A tryptophan sits on a loop of the target, a (2Fe-2S)-binding protein from Actinomycetes, offering a broad aromatic ring among aspartates and glutamates. The structures and outcomes described here are all computed, and none comes from an experiment.

Target sequence: MAEMKVAADVDIKWVEVPEAQDIWEGDIVDAEVEGEQVIIVHHLDGTYAAFQGLCPHQEVLLADGTWDEITCVLACPGHLWEFDMQAGNGINPKGSTLYRYQVEENDGVIRVGIPQDGQTHYLKSYES

Starting minibinder, 64 residues: QFLTLAEFFRRYGGRLSNRQYRRRLRRYIRARMAAGLSEAEGRRLYRQARALFLAELRRRRAAQ

Predicted complex (target, then binder):
């Protein structure tokens, strides 16, 4: 990982996400968190992960996709782009990445860390 | 009174998006748990209902 790509001291705003407190292992949910669309995964091993909830191909909700909790693959409902939701990497096609948010769970309360860097954290695949 | 799981699936299983269906299913299960269903039973029921919905999605596959 190139050091120059790591954001310097960015304040993180930790926001409770009540929608995520209702999901069991193997489930997904999305919510708007501080104006950002966030998808949260509760993996079978009990860990949580959080990512940008809009598909990088077209702005459709990833949470409407086909979720396989065993393989950790989410297929976007638009054009069936597939993502490995352990790290947010595109699988088919490769080359796209979902922005990953920090997430924490404490006594059933789920909080997502939103970087206060003035960005929407949407990594459009056809940026252009 | 609560819908049976079969009635819930008939009502919602082909009408809602996946995220909408999961959200409504969670609310339904939580209401059942508040009315006496154990947490373990709620988790099992949720998994069963999800499996039925995924099977329906596969049947509906994009028919373009």

That tryptophan is the target's W24, initially met by binder residues I29, M33, R43 and Y46 from helices 2 and 3. Each candidate makes substitutions in the template, the best binder so far, and "position" always refers to the binder.

## Positions 18 and 43

Binder N18 hydrogen-bonds to the backbone of target D64 and G65, while binder R43 lies against target W24 and pairs with E25. What follows from N to A at position 18 and R to Q at position 43?

The pair is predicted to weaken binding, and the template stays. No reliable pose emerges, but lost hydrogen bonds or lost charge could be responsible.

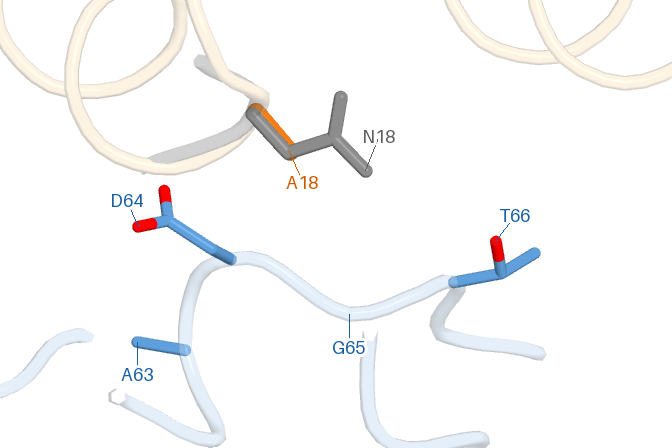
N to A at position 18, overlaid on the template's pose near target D64 and G65, with the old side chain gray, the new orange and target residues blue. Here and below, any dashes link polar atoms that lie close in one sampled model; a bond that most other predictions lack is treated as absent in the text.

## Positions 18 and 19

Next to binder N18, R19 forms a salt bridge with target D30 and touches L61, A63 and D64. How do N to V at position 18 and R to I at position 19 fare?

They are predicted to diminish binding and are dropped. The pose is uncertain, though neither branched hydrocarbon can replace a polar side-chain bond.

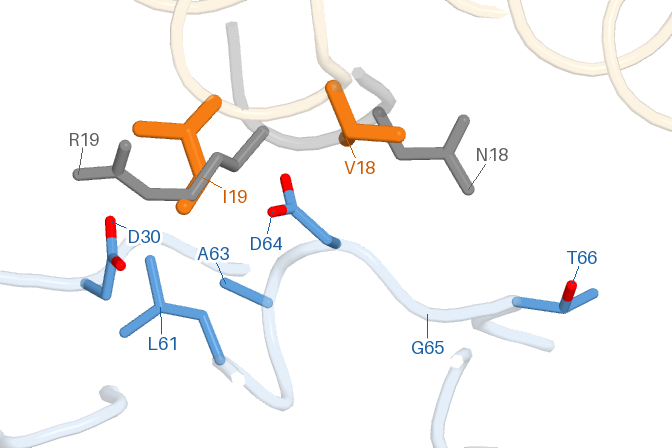
N to V at position 18 and R to I at position 19, beside target D30, L61 and D64.

## Positions 19 and 22

Binder R19 pairs with target D30, and binder R22 contacts target I28 and the A63 backbone. What about R to E at both positions 19 and 22?

This candidate is predicted to destabilize the complex greatly and is discarded. Its placement is unresolved, but repulsion from the acidic site is a likely cause.

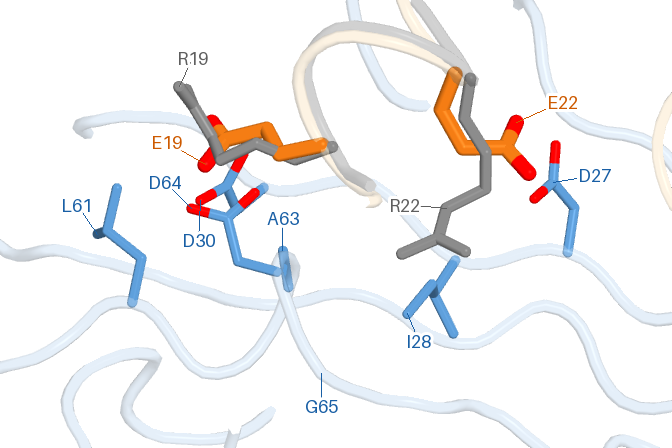
R to E at positions 19 and 22, overlaid on the template's pose near target D27, I28 and D30.

## Positions 17 and 26

Binder S17, in a loop, hydrogen-bonds to target D64; binder R26, on helix 2, touches target I23 and pairs with D27. What do S to R at position 17 and R to Y at position 26 do?

Together they are predicted to strengthen binding, giving a new template. Binder R17 forms a salt bridge with target D64, while Y26 rests against target I23, W24 and D27, hydrogen-bonding to D27 and the W24 backbone. Binder R23 and R50 gain salt bridges too, though I29 leaves target W24. The added charge pairing may explain the gain, but neither substitution is tested alone.

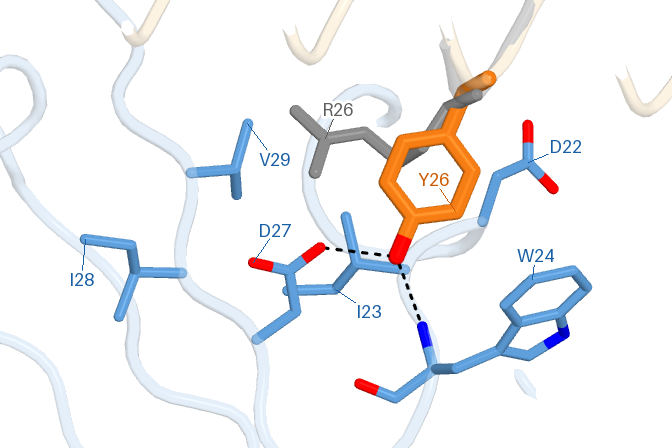
R to Y at position 26, beside target I23, W24 and D27.

## Positions 18 and 43 again

Binder N18 still contacts target D64 and G65, and R43 still meets target W24 and E25. How does this template take N to A at position 18 and R to Q at position 43?

Binding is again predicted to weaken, so neither is kept. There is no dependable pose, but binder R17 apparently cannot compensate for the loss.

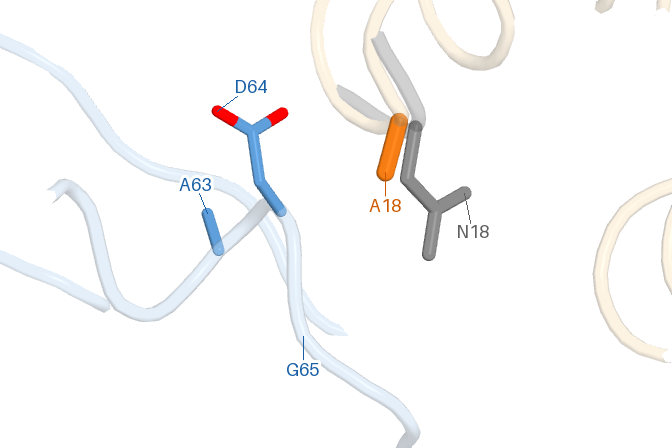
N to A at position 18, superimposed on the template's pose near target D64 and G65.

## Positions 17 and 50

Binder R17 pairs with target D64, while R50, on helix 3, reaches target D27, E69 and the G26 backbone. What comes of R to S at position 17 and R to A at position 50?

The substitutions are predicted to diminish binding sharply and are set aside. The geometry is unclear; removing salt bridges at separate parts of the site probably matters.

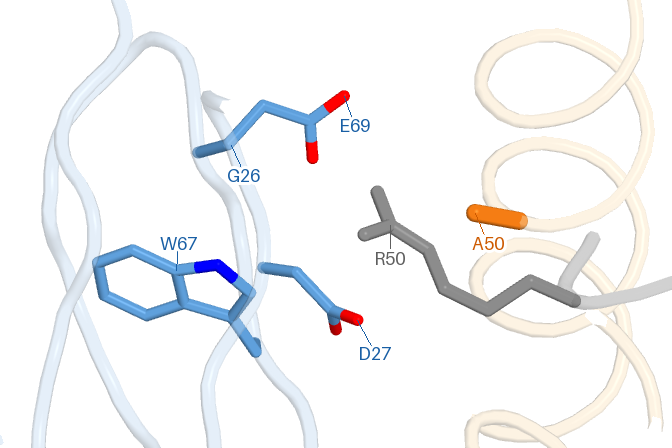
R to A at position 50, near target G26, D27 and E69.

## Positions 43 and 58

Binder R43 meets target W24 and E25, whereas binder R58, farther along helix 3, has no lasting contact. What happens with R to N at position 43 and R to Q at position 58?

The complex is predicted to be strongly destabilized, and the template stands. With no trustworthy pose, suspicion falls on the short, neutral asparagine, although reduced overall positive charge may contribute.

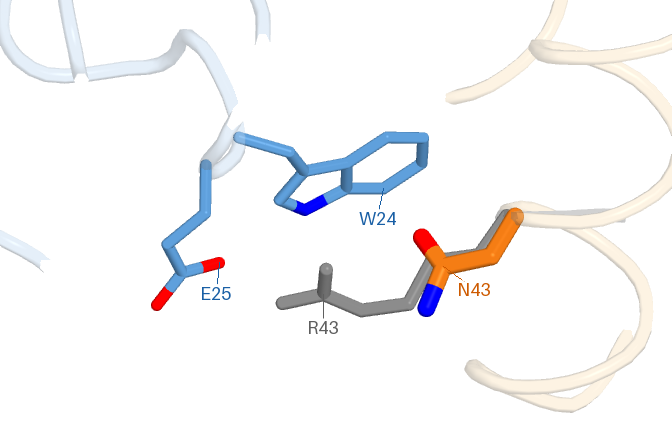
R to N at position 43, overlaid on the template's pose beside target W24 and E25.

## Positions 26 and 43

Binder Y26 and R43 both touch target W24, and bond to target D27 and E25 respectively. How do Y to L at position 26 and R to F at position 43 compare?

They are predicted to weaken binding greatly and are rejected. No clear pose results, but hydrophobic contact alone seems insufficient where acids flank the tryptophan.

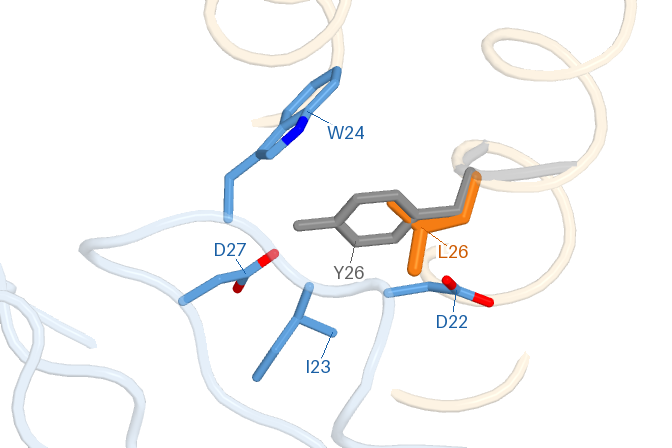
Y to L at position 26, superimposed on the template's pose near target I23, W24 and D27.

## Positions 19 and 30

Binder R19 pairs with target D30, and binder R30 contacts target W24 and the D22 backbone. What is the effect of R to L at position 19 and R to V at position 30?

Predicted binding diminishes steeply, leaving the template in place. The arrangement is uncertain, but helix 2 plausibly misses the arginines' reach and charge.

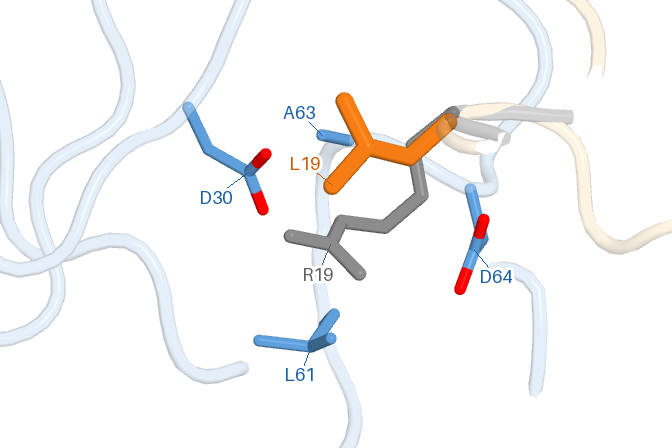
R to L at position 19, overlaid on the template's pose near target D30, L61 and D64.

## Positions 42 and 50

On helix 3, binder G42 only grazes target W24, while R50 pairs with target D27 and E69. Where do G to N at position 42 and R to E at position 50 lead?

This pair is predicted to destabilize the complex severely and is dropped. No pose is convincing; glutamate may repel the target's acids, and asparagine might add crowding.

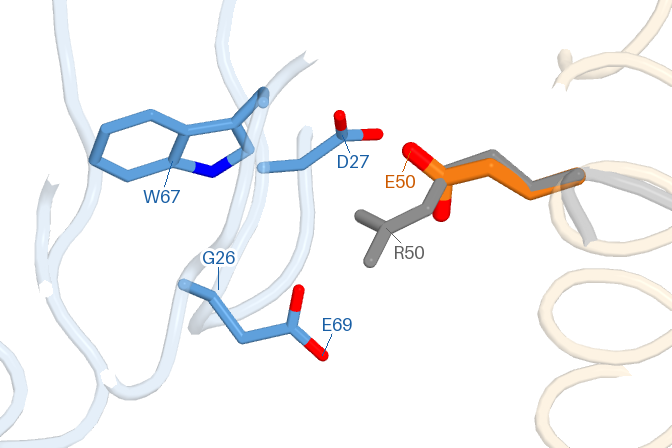
R to E at position 50, superimposed on the template's pose near target D27 and E69.

## Rings at positions 17 and 50

Binder R17 and R50 form salt bridges, the first with target D64 and the second with target D27 and E69. What about R to Y at position 17 and R to H at position 50?

Binding is predicted to weaken substantially, so the arginines remain. The pose is unsettled, but neutral tyrosine and mostly neutral histidine are unlikely to replace those bridges.

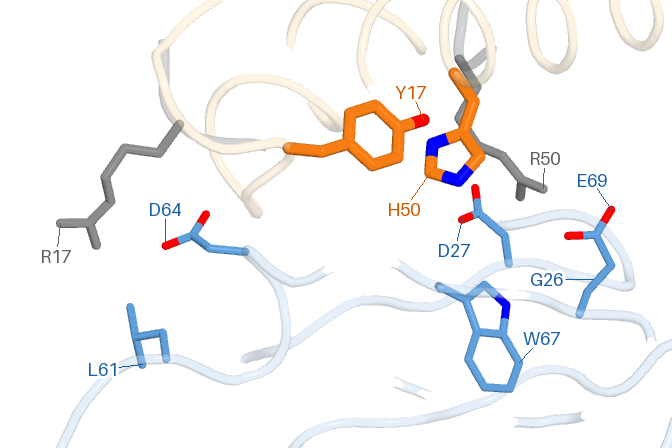
R to Y at position 17 and R to H at position 50, overlaid on the template's pose near target D27, D64 and E69.

## Positions 17 and 22

Binder R17 meets target D64, and binder R22 now pairs with target D27 while touching I28 and A63. How do R to N at position 17 and R to L at position 22 perform?

They are predicted to diminish binding greatly and are not retained. Lost charge pairing is a reasonable guess, without a reliable structure to check.

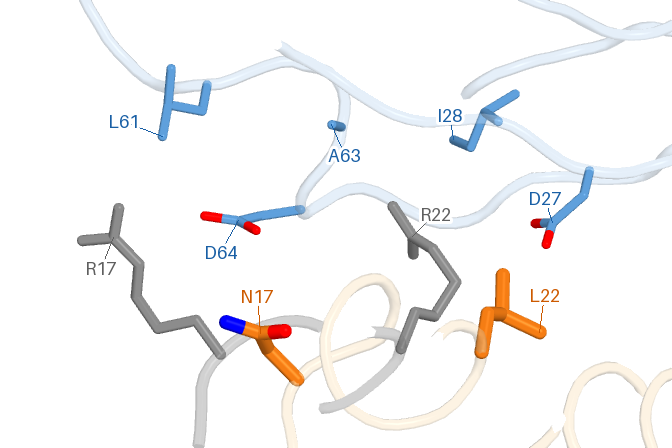
R to N at position 17 and R to L at position 22, near target D27, I28 and D64.

## Positions 50 and 54

Binder R50 bridges target D27 and E69, and one turn away, L54 leans on target T66. What results from R to A at position 50 and L to A at position 54?

The candidate is predicted to destabilize the complex greatly and is discarded. Its pose is undetermined. Every replacement of binder R50 so far accompanies a large loss, suggesting an anchor, though none is tested alone.

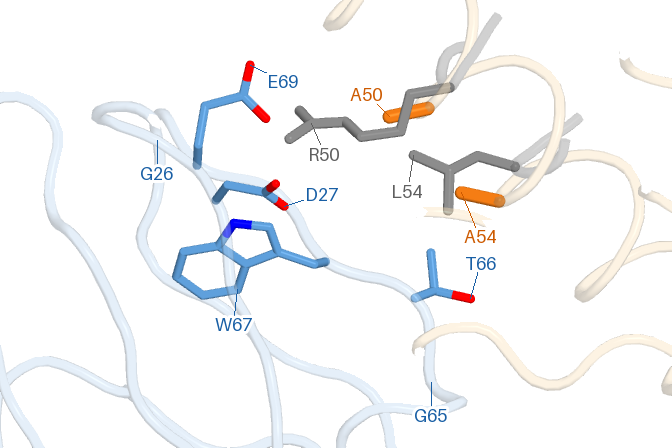
R to A at position 50 and L to A at position 54, near target D27, T66 and E69.

## Positions 26 and 51

Binder Y26 contacts target I23, W24 and D27, while binder A51 on helix 3 has no regular partner. What follows from Y to R at position 26 and A to R at position 51?

The combination is predicted to boost binding greatly and becomes the template. The restored binder R26 pairs with target D27, touches I23 and hydrogen-bonds to the D22 backbone. Binder R51 bridges target D68 and E69 and touches I70. Binder I29 also regains target W24, while binder R22 and R23 lose salt bridges. Reaching more of the acidic surface probably helps, though the two contributions cannot be separated.

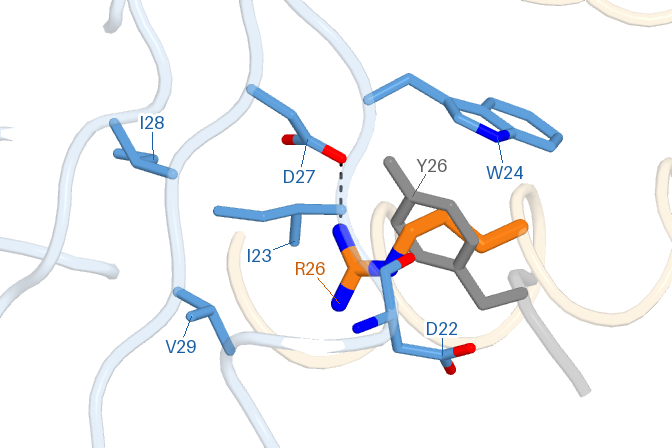
Y to R at position 26, beside target D22, I23 and D27.

## Positions 51 and 54

Binder R51 pairs with target D68 and E69, and L54 now rests on target D68. What do R to Y at position 51 and L to I at position 54 bring?

They are predicted to weaken binding sharply, and the template holds. Binder Y51 only hydrogen-bonds to target E69, and I54 touches target T66. Binder R47 gains a bridge to target E69, but R58 loses its bridge to target D68. Letting go of that aspartate may explain the decline.

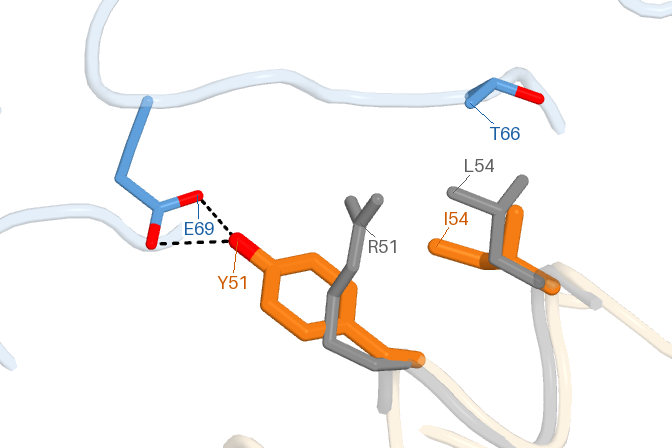
R to Y at position 51 and L to I at position 54, near target T66 and E69, with the template overlaid on the new pose.

## Positions 13 and 53

Neither binder G13, in a loop, nor F53, on helix 3, consistently touches the target. What happens with G to V at position 13 and F to L at position 53?

These substitutions are predicted to stabilize the complex, and both enter the template. Neither new residue makes steady target contact. Binder R26 and R50 gain hydrogen bonds to the backbone of target I28 and E25 respectively, while R30 loses a bridge to target D22. The fold may adjust subtly, but the contacts leave the cause unexplained.

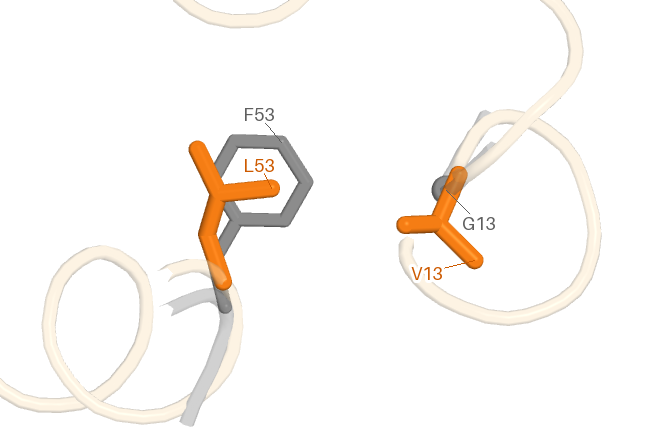
G to V at position 13 and F to L at position 53, with no target residue close enough to draw.

## Positions 17 and 43

Binder R17 pairs with target D64, and R43 meets target W24 and E25. How do R to T at position 17 and R to Q at position 43 fare?

Binding is predicted to diminish greatly, so both are dropped. Neither replacement keeps a steady contact, and the binder shifts, losing hydrogen bonds elsewhere. These shorter, neutral side chains probably cannot secure the two ends of the site.

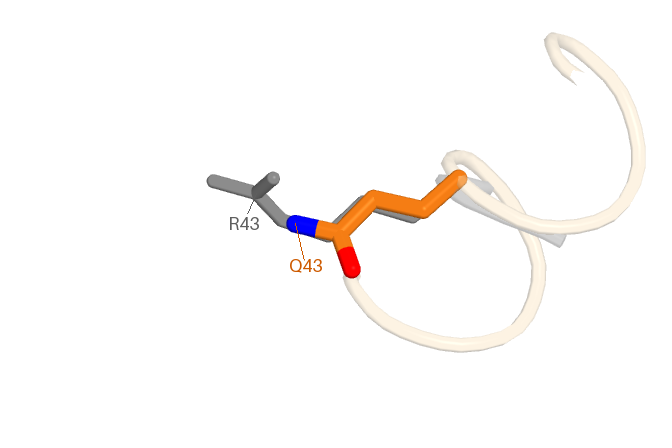
R to Q at position 43, with the template overlaid on the new pose and no target residue near enough to show.

## Positions 16 and 55

Binder L16, in a loop, and A55, on helix 3, lack persistent target contacts. What comes of L to M at position 16 and A to E at position 55?

Predicted binding is essentially unchanged, and the template is kept. Binder R51's bridges to target D68 and E69, absent in the template, reappear. Neither new residue engages the target, which may be why even an added acid is tolerated.

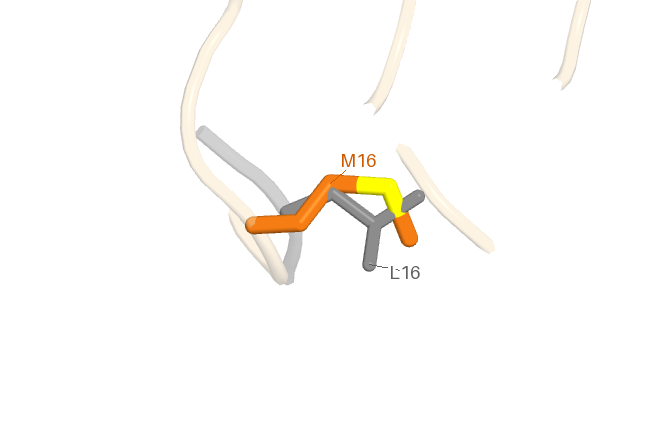
L to M at position 16, with no target residue within drawing range.

## What the predictions favor

The best design carries G to V at position 13, S to R at position 17, A to R at position 51 and F to L at position 53. Together these are predicted to strengthen binding greatly over the start, with a confidently modelled interface.

Final sequence: QFLTLAEFFRRYVGRLRNRQYRRRLRRYIRARMAAGLSEAEGRRLYRQARRLLLAELRRRRAAQ

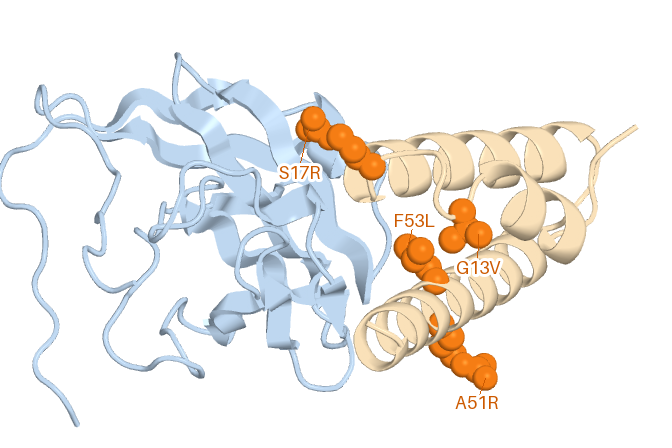
The final complex, with the target pale blue, the binder pale orange and side chains that differ from the start as orange spheres.

The predictions favor long, positive side chains across this acidic site: arginines at positions 17, 19, 26, 43 and 50, facing target D64, D30, D27, E25 and E69 respectively. Position 26 also accommodates tyrosine. Arginine at position 51 accompanies a large predicted gain, although its bridges come and go, and binder L54 and R58 cover target D68 in the final model.

Binder N18, R22 and R30 supply hydrogen bonds to the target backbone. Around target W24, the models favor nonpolar packing from binder I29, M33 and Y46, bordered by arginines. They disfavor trading the interface's charged and polar side chains for acidic, shorter or purely hydrophobic ones. Because substitutions come in pairs, this overall pattern is better supported than the role of any single position.